# Substitutions in a nanobody against a DUF6457 protein

The target is a DUF6457 domain-containing protein from Pseudonocardiaceae: MRFTSTNARVLDEWARLVAVELGVGPDELDKRTLVSLARCVARDVGGMAAPLACYLLGIAVGQGMPLSEAASRVSTVVEQWRGPDWAD

The starting binder is a nanobody: QVQLQESGGGLVQAGGSLRLSCAASERIGIGDYMGWFRQAPGREREFLAQIIFSSGLPYYAESVKDRTTISRDNAKNTVYLEMNNLNADDTGIYFCAARVKLKDDPSKARIYWGQGTQVTVSS

Numbering runs sequentially along each chain, without an antibody scheme. Every structure and binding outcome here is computed, not measured.

The site comprises a helical stretch of the target, from Glu69 to Gln80, and the following loop, through Asp88. Target Trp86 sits among binder Tyr33, Phe37, Phe47, Gln50, Ala97, Arg99 and Ile111, while target Glu79 forms salt bridges with binder Arg99 and Lys101. Each candidate is built from and compared with the working design, the best so far.

## Glycine 35 to alanine, arginine 99 to leucine

Are these substitutions likely to strengthen binding?

Result: No, they probably weaken it greatly, and no reliable complex is predicted. In CDR3, Arg99 pairs with target Glu79, hydrogen-bonds to the Asp85 backbone and lies against Trp86. Leucine cannot make those polar contacts, and alanine may crowd Trp86, which CDR1's Gly35 only grazes.

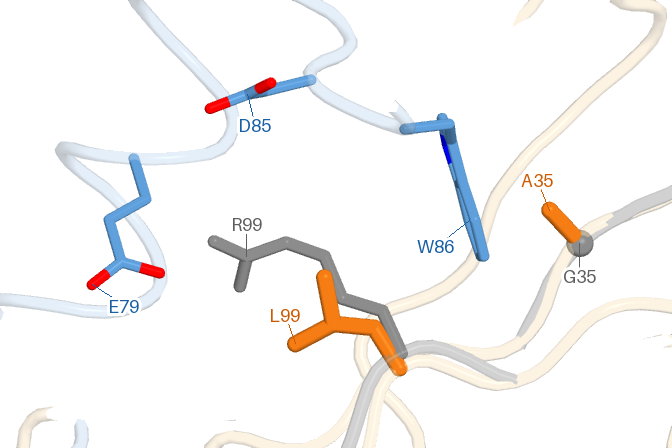
Arginine 99 to leucine and glycine 35 to alanine are overlaid on the earlier pose, with old side chains gray, new ones orange, and target Glu79, Asp85 and Trp86 blue. These views use one predicted model apiece and draw its polar contacts as dashes; the text goes by what most predictions agree on, which may be fewer bonds.

## Isoleucine 30 to aspartate, serine 54 to proline

Does this candidate enhance binding?

Result: No, predicted binding falls sharply, leaving the pose uncertain. CDR1's Ile30 rests on target Glu69 and Arg73, where aspartate may be repelled by the glutamate. Proline could also distort CDR2 near Arg73.

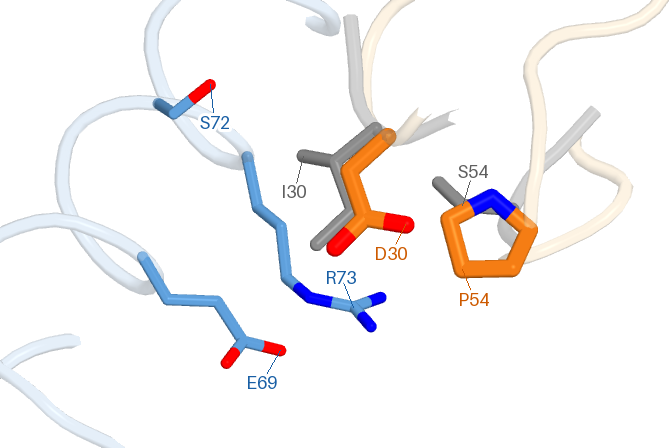
Isoleucine 30 to aspartate and serine 54 to proline are overlaid on the earlier pose beside target Glu69, Ser72 and Arg73.

## Glycine 35 to aspartate, tyrosine 59 to serine

Does this candidate bind more tightly or more loosely than the working design?

Result: Far more loosely, according to the prediction, which finds no convincing arrangement. Serine removes a CDR2 ring that covers target Gln80 and Pro84, and aspartate may bury a charge beside target Trp86.

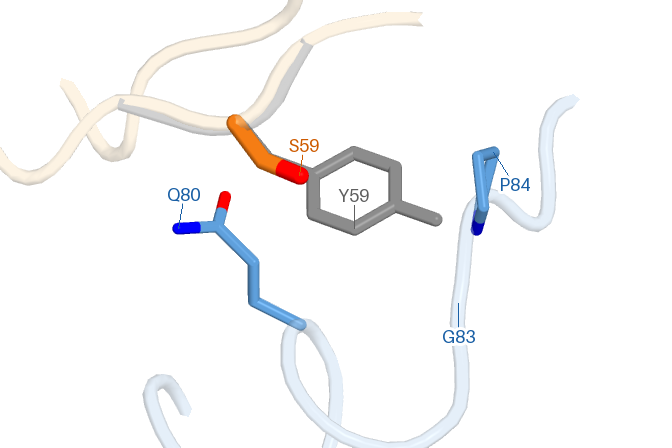
Tyrosine 59 to serine is overlaid on the earlier pose beside target Gln80, Gly83 and Pro84.

## Isoleucine 28 to methionine, leucine 102 to tyrosine

Say we make these substitutions. Gain, loss or no real change?

Result: A predicted gain, and both enter the working design. Neither position, in CDR1 and CDR3 respectively, touches the target consistently before or after. Binder Arg99 gains a salt bridge with target Asp85, suggesting an indirect effect, but the contacts do not reveal which substitution matters.

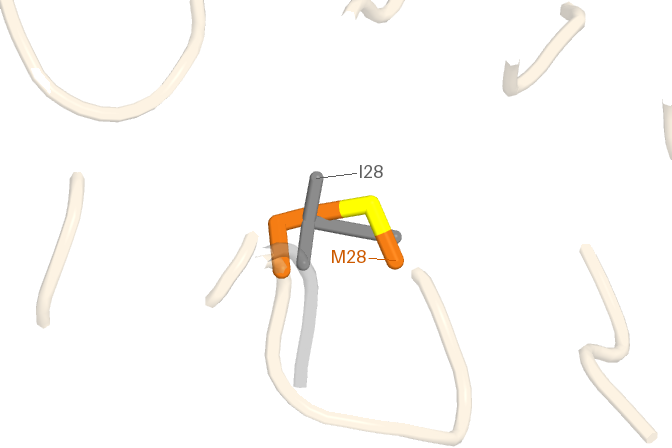
Isoleucine 28 to methionine is shown, with no target residue near enough to draw.

## Tyrosine 33 to phenylalanine, alanine 109 to valine

Is this pair likely to strengthen binding?

Result: Yes, stronger binding is predicted, and both substitutions carry forward. Without its hydroxyl, the CDR1 ring loses hydrogen bonds to the backbone of target Thr76 and Gln80. It still packs against both and Trp86, and adds Glu79. Those bonds may not have repaid the cost of taking the hydroxyl out of water.

Binder Ile111 loses contact with target Ala87. Position 109 in CDR3 has no lasting target contact in either form, though valine could contribute indirectly.

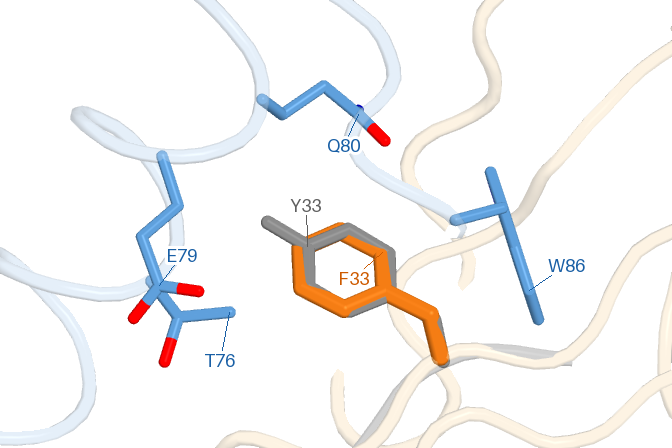
Tyrosine 33 to phenylalanine appears with target Thr76, Glu79, Gln80 and Trp86.

## Glutamine 50 to arginine, serine 54 to isoleucine

Do these substitutions enhance binding?

Result: No, modelled binding drops greatly, with no dependable pose. CDR2's Gln50 hydrogen-bonds to target Gln80 and Trp86 and fits against Pro84 and Trp86. A longer, charged arginine probably suits that space poorly, although isoleucine near target Arg73 may also hurt.

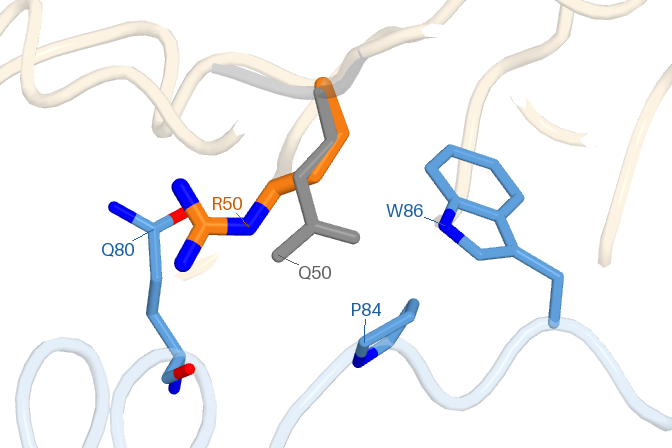
Glutamine 50 to arginine is overlaid on the earlier pose beside target Gln80, Pro84 and Trp86.

## Phenylalanine 33 to serine, glycine 35 to serine

Is binding tighter or looser with two serines?

Result: Much looser in the prediction, and the binder cannot be placed reliably. Serine is probably too small to span target Thr76, Glu79, Gln80 and Trp86 as Phe33 does. All three replacements of Gly35 accompany large losses, hinting at little room there, though none is tested alone.

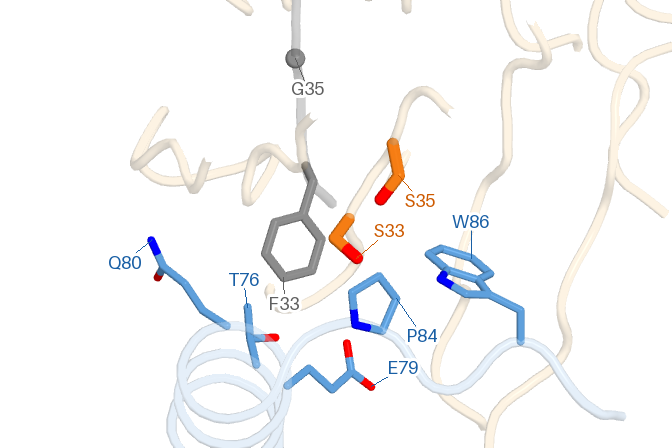
Phenylalanine 33 to serine and glycine 35 to serine appear with target Thr76, Glu79, Gln80, Pro84 and Trp86.

## Isoleucine 52 to histidine, arginine 99 to leucine

Suppose we introduce this pair. Gain, loss or no real change?

Result: A large predicted loss, without a credible complex. Histidine puts a polar ring where CDR2's Ile52 meets target Thr76, Val77 and Gln80. Leucine removes the charge that now pairs with both target Glu79 and Asp85. Either could explain the loss.

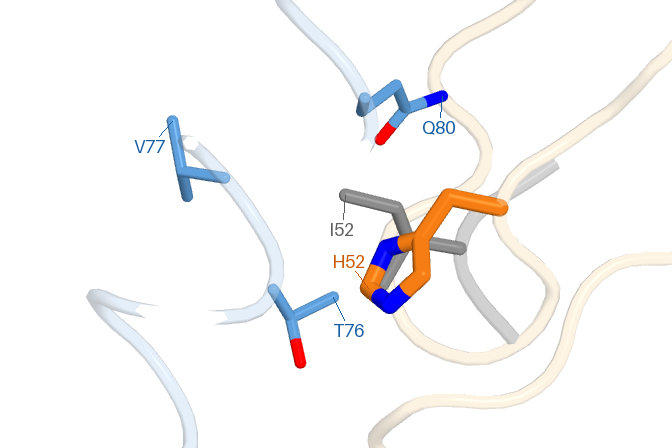
Isoleucine 52 to histidine appears with target Thr76, Val77 and Gln80.

## Phenylalanine 33 to tyrosine, serine 54 to tyrosine

Are two tyrosines likely to strengthen binding?

Result: No, they are predicted to weaken it. Tyr33 regains its hydrogen bonds to the target backbone but leaves Glu79, while Tyr54 leans on target Arg73, which serine only brushed. CDR2 also gains contacts with target Val77, Gln80 and Gly83, and binder Ile30 loses target Ser72. Added contacts evidently do not guarantee a better prediction.

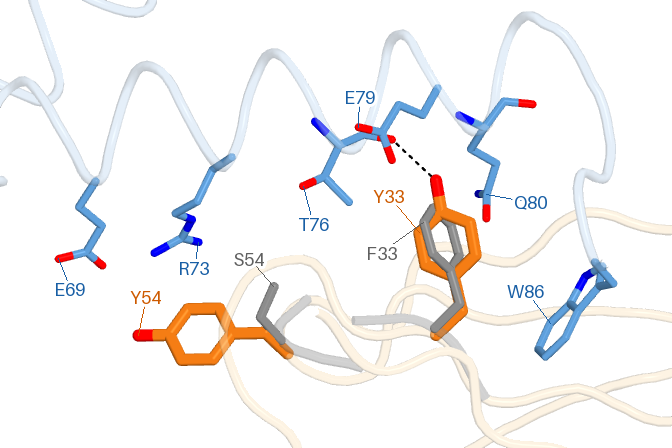
Phenylalanine 33 to tyrosine and serine 54 to tyrosine appear with target Arg73, Thr76, Glu79, Gln80 and Trp86.

## Glycine 31 to asparagine, tyrosine 59 to tryptophan

Does this pair enhance binding?

Result: No, it reduces computed binding. CDR1's Asn31 hydrogen-bonds to target Ser72 and Thr76, where glycine made little contact. Trp59 keeps target Gln80 but trades Pro84 for Trp81, and binder Leu57 gains target Val77. Binder Gln50 loses its hydrogen bond to Gln80, and Ile30 its contact with Ser72, so the bulkier residues may displace useful neighbours.

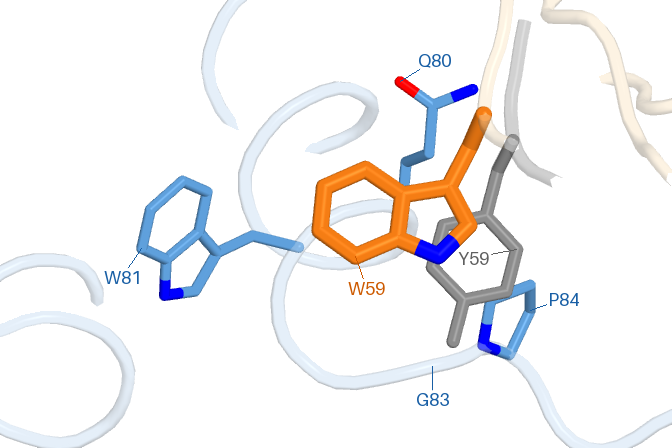
Tyrosine 59 to tryptophan appears with target Gln80, Trp81, Gly83 and Pro84.

## Phenylalanine 33 to lysine, lysine 108 to arginine

Would this candidate hold the target more tightly or more loosely?

Result: Far more loosely as modelled, with no trustworthy pose. Lysine puts a flexible, charged chain where Phe33 spans the target helix and Trp86. That seems the likelier cause, since CDR3's Lys108 has no regular target contact and arginine preserves its charge.

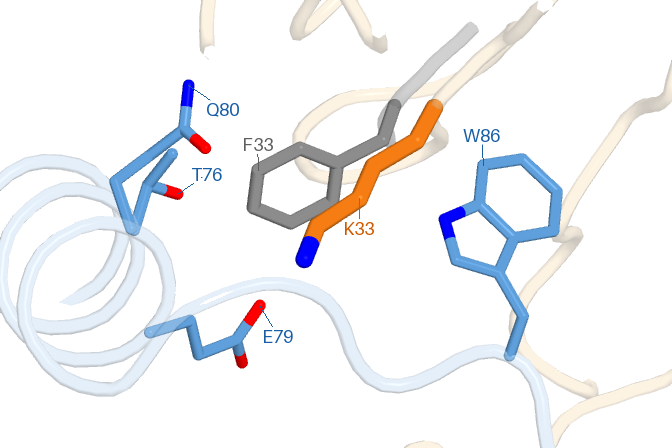
Phenylalanine 33 to lysine appears with target Thr76, Glu79, Gln80 and Trp86.

## Proline 58 to valine, isoleucine 111 to valine

Say we install both valines. Gain, loss or no real change?

Result: A predicted loss. The shorter Val111 in CDR3 keeps target Trp86 but no longer reaches Asp88. Position 58 still only skims target Gln80, yet binder Leu57 loses its backbone hydrogen bond to that residue, perhaps because proline held CDR2 in shape.

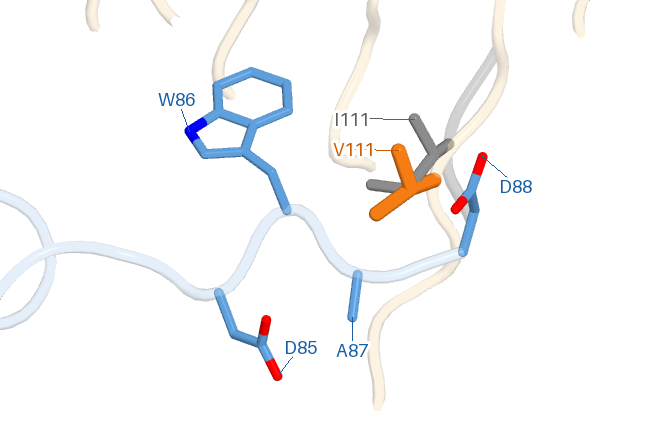
Isoleucine 111 to valine appears with target Asp85, Trp86, Ala87 and Asp88.

## Phenylalanine 33 to threonine, leucine 57 to threonine

Are two threonines likely to strengthen binding?

Result: No, much weaker binding is expected, and no clear pose emerges. Threonine probably cannot replace Phe33's broad contact with the target helix and Trp86. Leu57 bonds to target Gln80 through its backbone, which threonine could also do, so that substitution's role is less clear.

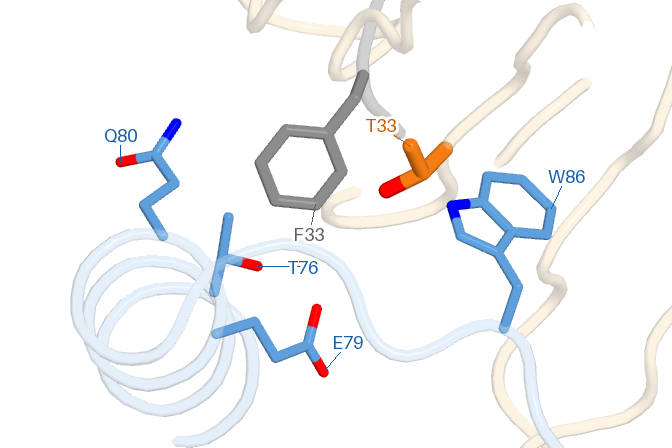
Phenylalanine 33 to threonine appears with target Thr76, Glu79, Gln80 and Trp86.

## Methionine 34 to tyrosine, isoleucine 111 to phenylalanine

Do these aromatic substitutions enhance binding?

Result: No, predicted binding is about the same, so the working design stays. Phe111 keeps target Trp86 and exchanges Asp88 for Asp85 and Ala87, while binder Phe33 loses target Glu79. These changes may cancel. Position 34 in CDR1 hardly reaches Trp86 either way.

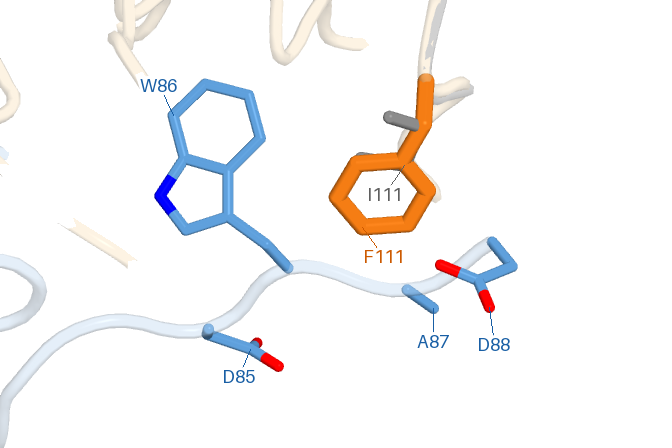
Isoleucine 111 to phenylalanine appears with target Asp85, Trp86, Ala87 and Asp88.

## Phenylalanine 33 to tyrosine, alanine 98 to tyrosine

Does this pair make binding tighter or looser?

Result: Much looser, by prediction. Tyr33 again trades contact with target Glu79 for hydrogen bonds to the Thr76 and Gln80 backbone. CDR3's position 98 stays at the margin of target Trp86, and binder Ile111 regains target Ala87. These contacts do not explain so large a loss, though bulky Tyr98 might strain the nanobody itself.

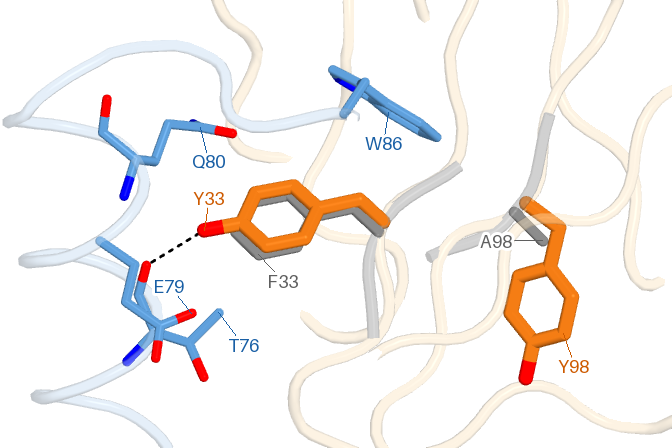
Phenylalanine 33 to tyrosine and alanine 98 to tyrosine appear with target Thr76, Glu79, Gln80 and Trp86.

## Phenylalanine 33 to histidine, isoleucine 52 to methionine

Suppose we make both substitutions. Gain, loss or no real change?

Result: A large computed loss, with the binder's placement uncertain. Phe33 and Ile52 both press against target Thr76 and Gln80. A smaller, more polar ring and a flexible, unbranched chain may fit this shared patch poorly.

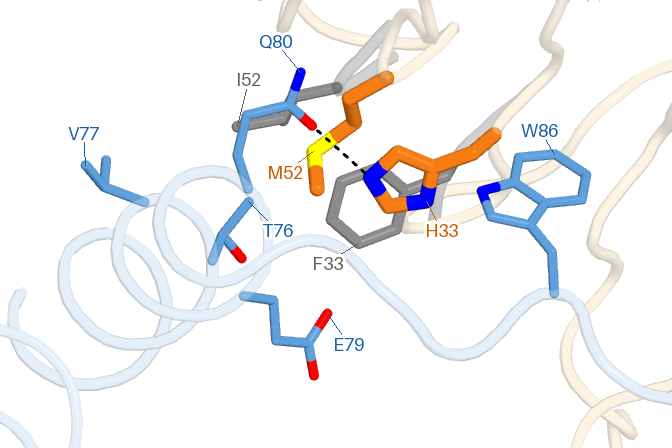
Phenylalanine 33 to histidine and isoleucine 52 to methionine appear with target Thr76, Val77, Glu79, Gln80 and Trp86.

## What the target wants from a binder

The best design overall is: QVQLQESGGGLVQAGGSLRLSCAASERMGIGDFMGWFRQAPGREREFLAQIIFSSGLPYYAESVKDRTTISRDNAKNTVYLEMNNLNADDTGIYFCAARVKYKDDPSKVRIYWGQGTQVTVSS

It carries isoleucine 28 to methionine, tyrosine 33 to phenylalanine, leucine 102 to tyrosine and alanine 109 to valine. It is predicted to bind far better than the start, with moderate confidence in the modelled interface.

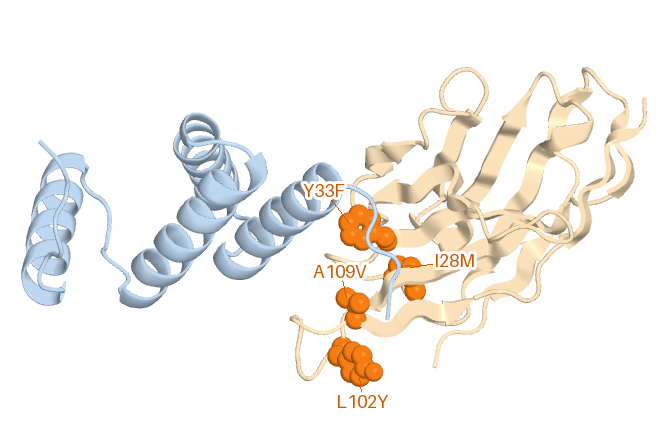
The whole complex shows the target pale blue, the binder pale orange and the substituted side chains as orange spheres.

The predictions favor enclosing target Trp86 with hydrophobic binder residues: Phe33, framework Phe37 and Phe47, Ala97, and isoleucine or perhaps phenylalanine at 111. Along the target helix they favor nonpolar Ile30, Phe33 and Ile52, with Tyr59 bridging target Gln80 and Pro84. The favored polar contacts are hydrogen bonds from binder Gln50 and the Leu57 backbone, and positive charges at 99 and 101 facing target Glu79, with Arg99 also reaching Asp85.

Because the substitutions come in pairs, single-position lessons remain inferences. The predictions favor keeping binder Gly35, Pro58 and Ala98, and avoiding small or polar residues at 33, added charge at 30 or 50, and loss of the arginine at 99.